Aromatic rings, charged side chains and exposed loop backbone lie close together on this SH3-like domain-containing protein from Enterococcus faecalis. A binder has to cover the nonpolar surface while offering partners to the polar groups it takes out of water.

The target sequence: MKITKEVTTSGNNTYYEFELNGQKYYGDVRNFKLKQYDQIVSEKPIDVDGTIQYFEYSEYGSVPWGTRGYKRVGLLKEYEGQTVKITKEVTTSGNNTYYEFELNGQKYYGDVRNFKLKQ

The starting design, an 89-residue helical minibinder: DKLLRLFKDAKEMLEDYVPDESHFILEVIHVFLKQEKEKVKNEEIRKKLEEFIKVLKEFLDAPINSQDLMQKLEFMVDELIEMVKEDNQ

This is the structural model for those sequences.
């Protein structure tokens, strides 16, 4: 679901109209500040194996959480004990750090708290 | 049930959170939840709803997108959905 309409009234009020599960909502943009997407603030290529075993913030996606284009792909807890190749360490403006890892031939991003690195 | 719909809508926004669009929608849902709270007669649901509204405001007002608070809200809204379903039986 997404914003479907922006309307500006004669009183210089602008509101968004959106629909969610068949119900329309209206919100005045002046009463709310929109949050920005998180940005990548550092990237470090790495080449290390890590085992999935700690399940805080277990979701993973195709880009780091909070950044543009994020979609939840699944939960890391479903892969408990699996060792994966970790190829990048990424920190975002949301102050969380994510590993880029390979799973089934694809690269994904998950919170570093879900991995134990092999040295 | 308007309250149940609001919870389900909030859950959708939290699960597929997009900082600009989802945040705005959650701000609007937060206003509606405060209004519906005044109509809740079940004390256990009302107490849990008051807690959810407080945490949701904390998430919305935070200077960053807090994944930690978002996850907490996901657990809380799931609990509220089940409580309302049981109450409606």
């Amino acid at each position: 679901m997404k914003i479907t309409k922006e309307v500006t009234t004669s009183g210089n009020n602008t509101y968004y109209e959106f629909e969610l599960n068949g119900q329309k909502y209206y919100g005045d943009v002046r009463n709310f500040k929109l949050k920005q997407y998180d940005q990548i603030v550092s990237e470090k290529p790495i080449d290390v194996d890590g085992t999935i075993q700690y399940f805080e913030y277990s979701e993973y996606g195709s880009v780091p959480w909070g950044t543009r284009g994020y979609k939840r792909v699944g939960l890391l807890k479903e892969y408990e004990g699996q060792t994966v190749k970790i190829t990048k360490e990424v920190t975002t403006s949301g102050n969380n750090t994510y590993y880029e890892f390979e799973l089934n031939g694809q690269k994904y991003y998950g919170d570093v708290r879900n991995f134990k690195l092999k040295q | 049930d308007k309250l149940l719909r609001l919870f389900k809508d909030a859950k959708e926004m939290l699960e597929d959170y997009v900082p600009d669009e989802s945040h705005f929608i959650l701000e609007v849902i937060h206003v509606f939840l405060k209004q519906e709270k005044e109509k809740v007669k079940n004390e256990e649901i009302r107490k849990k709803l008051e807690e959810f509204i407080k945490v949701l405001k904390e998430f919305l007002d935070a200077p960053i997108n807090s994944q930690d608070l978002m996850q907490k809200l996901e657990f809380m809204v799931d609990e509220l959905i089940e409580m309302v379903k049981e109450d409606n039986q």

All structures and effects on binding described here are inferred by computation, not observed. Each candidate is made from the best design so far, the incumbent, and compared with it.

The first candidate is E27F/N65H. The binder's E27, in helix 2, rests on target F32, while its loop residue N65 hydrogen-bonds to the target's D38 and Q36 backbone and touches W65. The result is a predicted loss. No reliable pose emerges, so the cost could lie in either substitution.

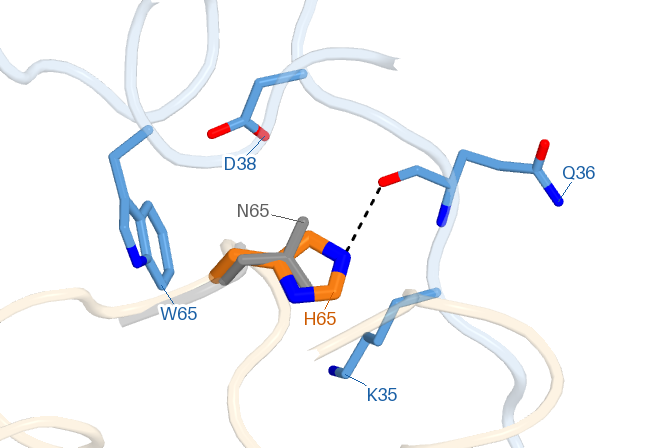
N65H beside target K35, Q36, D38 and W65, with the old side chain gray, the new one orange and target residues blue. Only one of the repeated predictions is pictured each time, with dashes for its possible hydrogen bonds; some don't hold up in repeat predictions, and the text doesn't count them.

L6R/E27Y changes binder E27 again, along with a helix 1 leucine that has no steady contact. The modelled interaction is essentially unchanged, and the starting design stays. R6 hydrogen-bonds to target Y25 and Y27 meets target N31, but packing lost elsewhere may offset these additions.

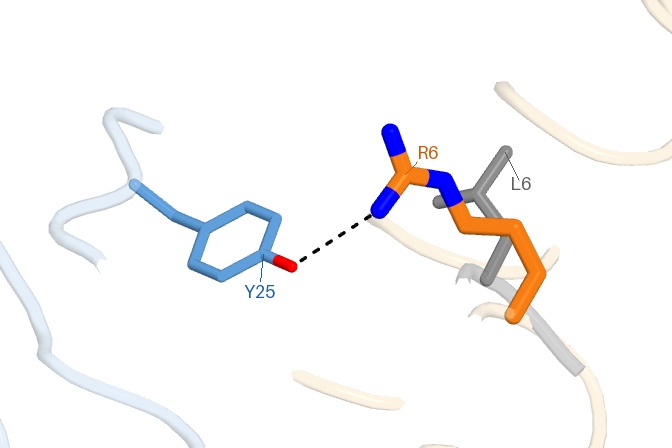
L6R beside target Y25.

N65P alone replaces the asparagine that bonds to target Q36 and D38. This candidate is expected to be a weaker binder, and it cannot be placed with confidence. Proline lacks the polar side chain and restricts the backbone, either of which could unsettle the loop.

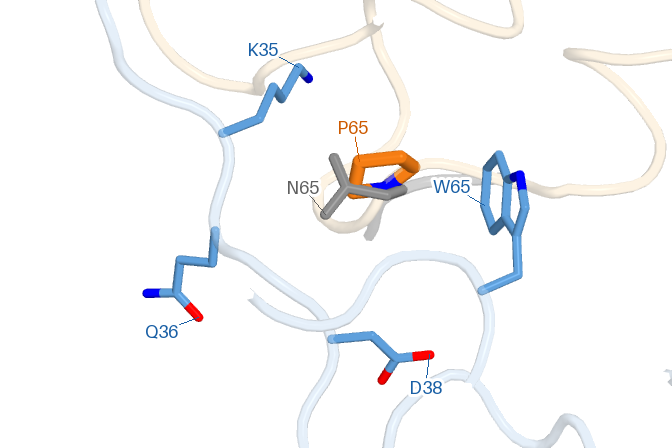
N65P with target K35, Q36, D38 and W65.

Next comes E15V/H23D/M70K/F75R. In helix 1, E15 grazes target R72; in helix 2, H23 contacts target K35 and the K33 backbone. In helix 4, M70 lies on target W65, and F75 has no steady partner. The modelled interaction gets stronger, and this becomes the incumbent. D23, K70 and R75 form salt bridges with target K35, E59 and E56 respectively, K70 keeps the tryptophan contact, and V15 makes little contact. Better charge matching is a plausible cause, though no substitution is isolated.

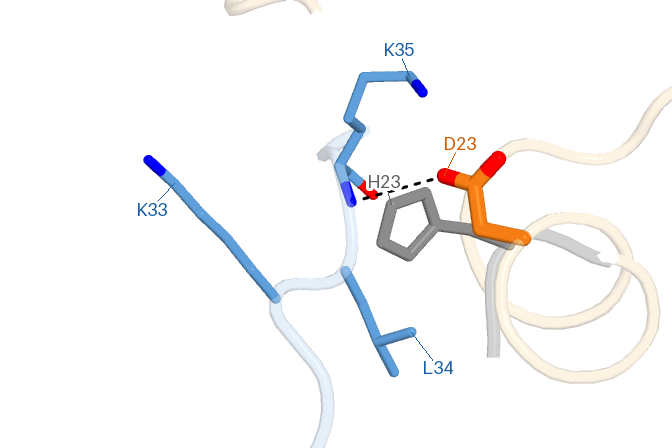
H23D with target K33, L34 and K35.

F24Y/I64R alters a helix 2 ring lying among target I3, Y16, F18, G27 and F32, and a loop isoleucine that skims target K35 and G94. A large predicted loss follows, with no dependable pose. Burying a hydroxyl in that nonpolar patch may be costly, as may bringing arginine near a lysine.

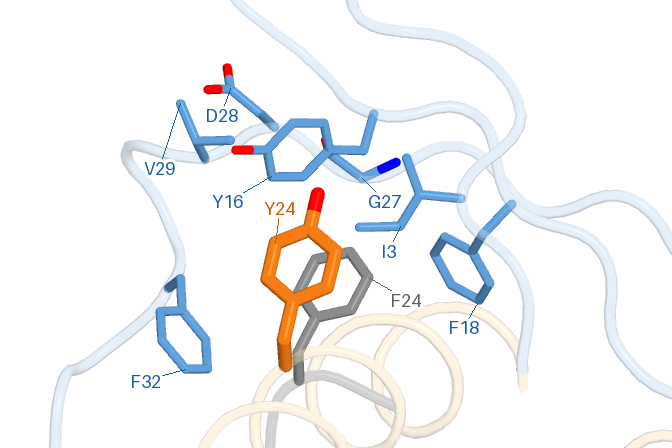
F24Y among target I3, Y16, F18, G27 and F32.

In A62Y/E74Q, the loop alanine only brushes target K35, whereas E74, in helix 4, lies on target Y57 and pairs with R72, close to the like-charged E59. The modelled interaction gets weaker. Y62 adds little, and Q74 keeps the tyrosine contact without the salt bridge, which suggests that the charge matters.

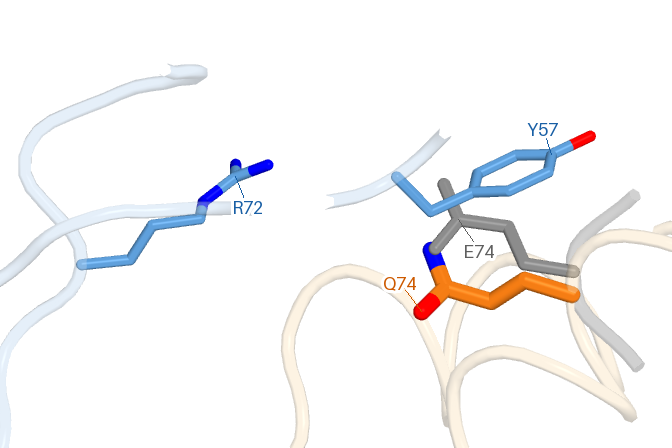
E74Q with target Y57 and R72.

A10I enlarges a helix 1 residue that has no steady target contact. It brings a predicted gain and is carried forward. I10 itself scarcely reaches target M1, but binder M13, P19 and D78 gain contacts with target M1, G66 and Y57 respectively, while binder D23 loses its salt bridge. The benefit may be indirect, through a shift in how the helices sit.

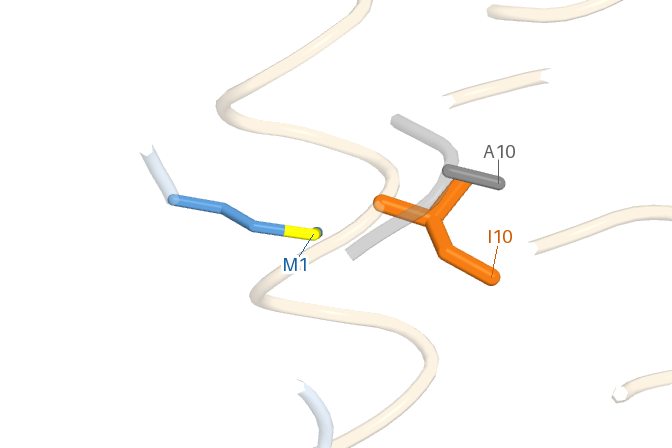
A10I beside target M1.

D23W/F24D/F32Y/L60W changes the binder's F24, seated in the target's aromatic patch, and its F32, which touches target L20 and Y25. D23 lightly contacts target L34 and K35, and the backbone of L60, in helix 3, bonds to that lysine. The candidate is expected to be a weaker binder. W23 reaches target I3 and F32, Y32 meets target F18 and Y25, and W60 meets target K33, but D24 retains only target F32. The new rings probably fail to compensate for a charge in a nonpolar site.

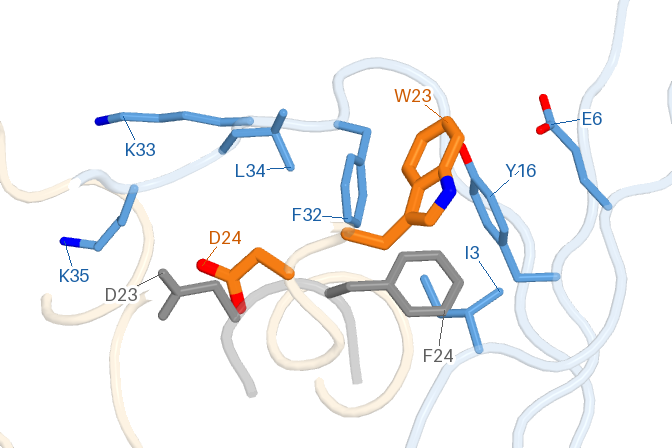
F24D and D23W near target I3, Y16, F32 and K35, with the old binder laid onto the new pose.

K2R exchanges one positive side chain for another in helix 1, just within reach of target N21. Predicted binding holds level, and the incumbent stays. Arginine remains as peripheral as the lysine it replaces.

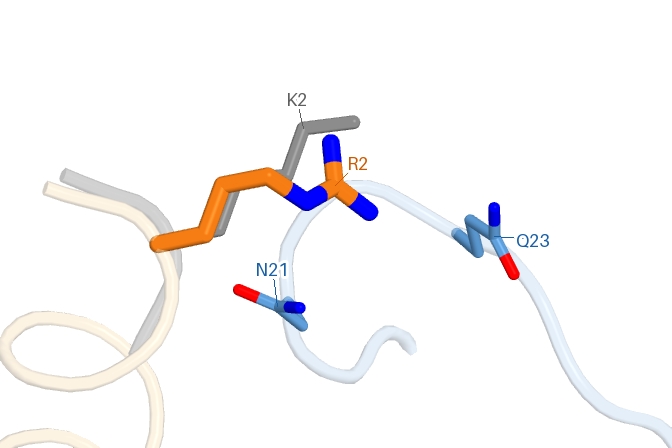
K2R near target N21 and Q23.

E74L by itself replaces the glutamate that lies on target Y57 and pairs with R72. The predicted loss is large. Leucine still touches the tyrosine but cannot form the salt bridge, and several binder loop contacts also disappear. The attraction to target R72 apparently outweighs any repulsion from target E59.

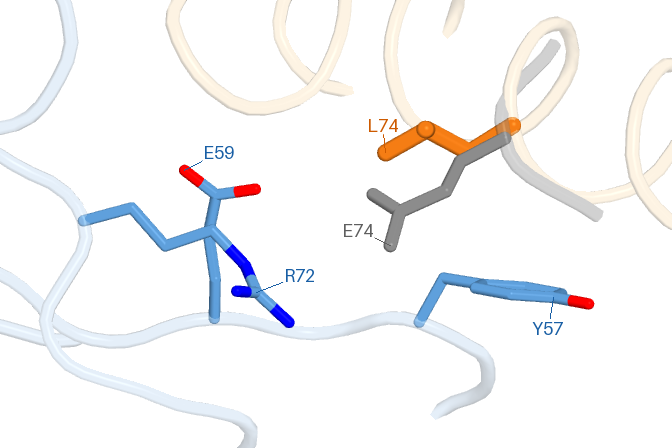
E74L with target Y57, E59 and R72.

Y17F/Q71M changes a loop tyrosine on target W65 and a helix 4 glutamine on target Y57. The candidate is expected to be a stronger binder and becomes the incumbent. F17 keeps the tryptophan contact, while M71 spreads across target F55, Y57 and S58. Flexible, nonpolar methionine plausibly suits these rings, though the effects of the pair are not separated. Binder N65 also trades its earlier hydrogen bonds for one to target K35, so those particular bonds appear dispensable.

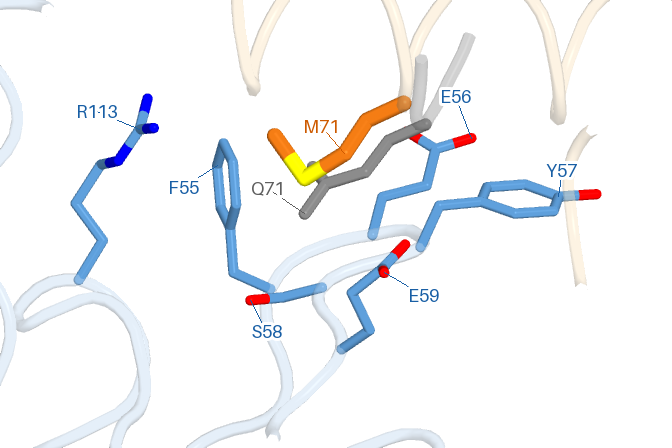
Q71M with target F55, Y57, S58 and their neighbours.

In L6R/D23P/Q67S/D68E, the leucine by now rests on target L20 and N21, and D23 on target K35. In helix 4, Q67 touches target W65 and hydrogen-bonds to Y98 and D111, while D68 pairs with target R113. The modelled interaction gets much weaker. P23 and E68 preserve their predecessors' contacts, but R6 has no steady partner, and S67 bonds to target N96 instead. Lost leucine packing and serine's shorter reach may both contribute.

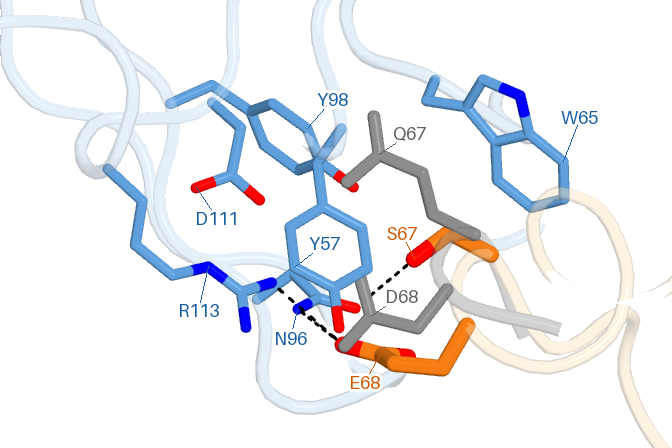
Q67S and D68E with target Y57, W65, N96, Y98, D111 and R113.

D20S replaces a loop aspartate that lies against target Y37 and hydrogen-bonds to it. The outcome is a predicted gain, and the serine is kept. It still touches the tyrosine but bonds to the target's Q36 backbone. Binder E21 takes over the bond to target Y37, and binder P19 settles against target W65 and Y70. The smaller side chain seems to let the loop reseat, at the price of a few earlier contacts.

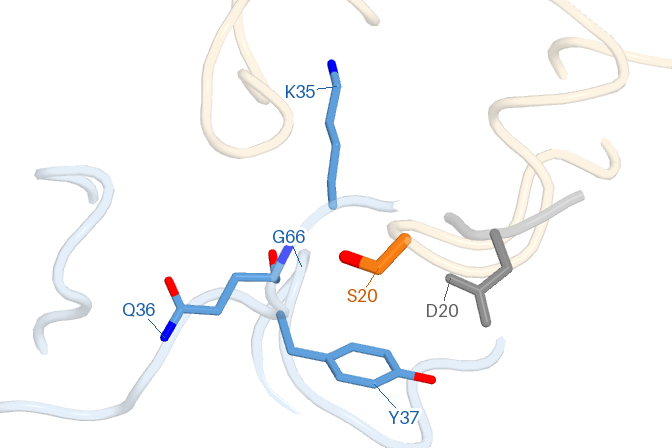
D20S with target K35, Q36, Y37 and G66.

E12M/L60Q/I64L/E74F involves the binder's E12, marginally in contact with target M1; L60, bonded through its backbone to target K35; I64, on target Q36; and E74, paired with target R72. This candidate is expected to be a much weaker binder. Q60 keeps the backbone bond, M12 and L64 make little or no contact, and F74 touches target Y57 without the salt bridge. The missing charge fits the results for both glutamine and leucine at this position.

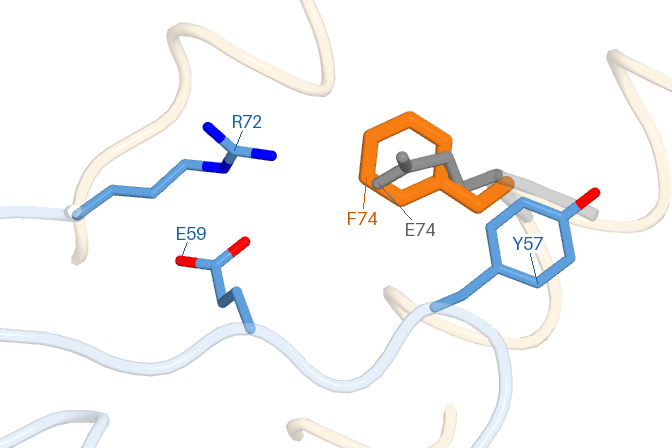
E74F with target Y57, E59 and R72.

L6E puts a carboxylate where leucine rests on target L20 and N21. The modelled interaction gets far weaker. E6 hydrogen-bonds to the asparagine but leaves target L20, suggesting that the bond does not repay the lost nonpolar contact. The earlier tolerance of arginine here came in a design whose leucine was not yet engaged.

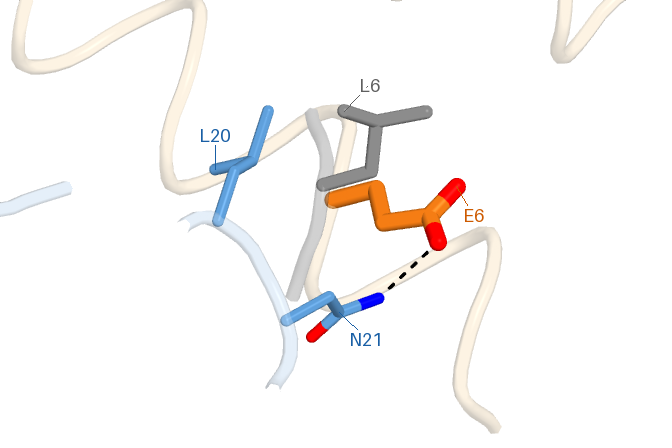
L6E beside target L20 and N21.

In F24V/V28R/P63Y/M71T, the binder's F24 and V28 together cover target I3, Y16, F18 and F32. Its P63 skims target K35 and Q36, and its M71 spans target F55, Y57 and S58. A large predicted loss results. Without a trustworthy pose the cause is uncertain, but two nonpolar side chains shrink and a third becomes charged.

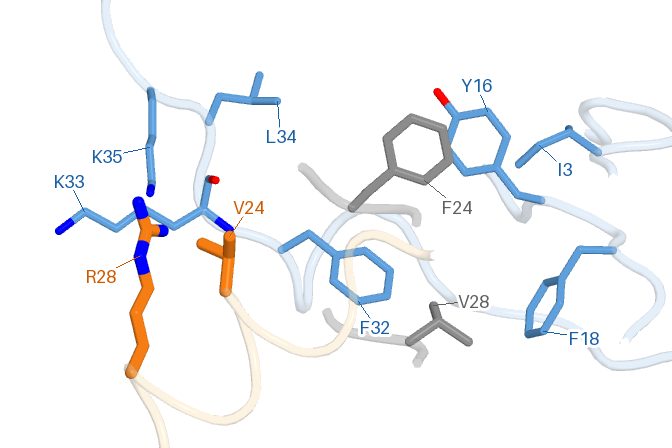
F24V and V28R near target I3, Y16, F18 and F32, with the variant laid onto the earlier design's pose.

M13S/V15D/E27L/L60D changes residues that contact target M1, R72, F32 and K35 respectively. The candidate is expected to be a far weaker binder. S13 bonds to the target's M1 backbone, D15 forms a salt bridge with target R72, and D60 keeps its backbone bond. However, L27 has no steady contact, and binder S20 and E21 lose their hydrogen bonds. These losses may outweigh the new polar pairs.

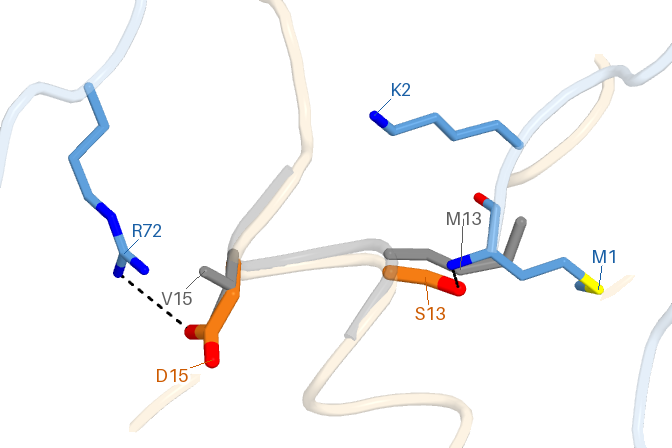
M13S and V15D with target M1, K2 and R72.

The best design is therefore the incumbent established by D20S, carrying A10I/E15V/Y17F/D20S/H23D/M70K/Q71M/F75R. It is expected to be a much stronger binder than the start, and its interface is modelled with confidence.

The final sequence: DKLLRLFKDIKEMLVDFVPSESDFILEVIHVFLKQEKEKVKNEEIRKKLEEFIKVLKEFLDAPINSQDLKMKLERMVDELIEMVKEDNQ

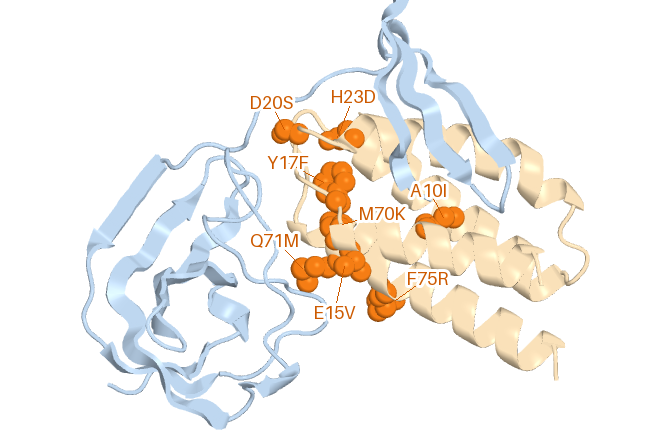
The final complex, with the target pale blue, the binder pale orange and side chains that differ from the start as orange spheres.

The predictions favor a binder with nonpolar side chains in three places: F24 and V28 on the target's I3, Y16, F18 and F32; L6 on target L20; and M71 on target F55 and Y57. Of these, only position 6 is tested alone. Around them, the favored design matches charges, most clearly E74 with target R72, and also D23, D68 and K70 with target K35, R113 and E59. Its Q67 reaches target D111, and its backbone at positions 59, 60 and 62 bonds to target K35. Single substitutions support isoleucine at binder position 10, a small polar serine at 20, and asparagine over proline at 65.

The predictions disfavor removing the negative charge at binder position 74 or introducing one at 6, and every combination that replaces F24 fares worse. An added hydrogen bond or salt bridge is no assurance of a predicted gain when existing packing or loop contacts are given up along with it.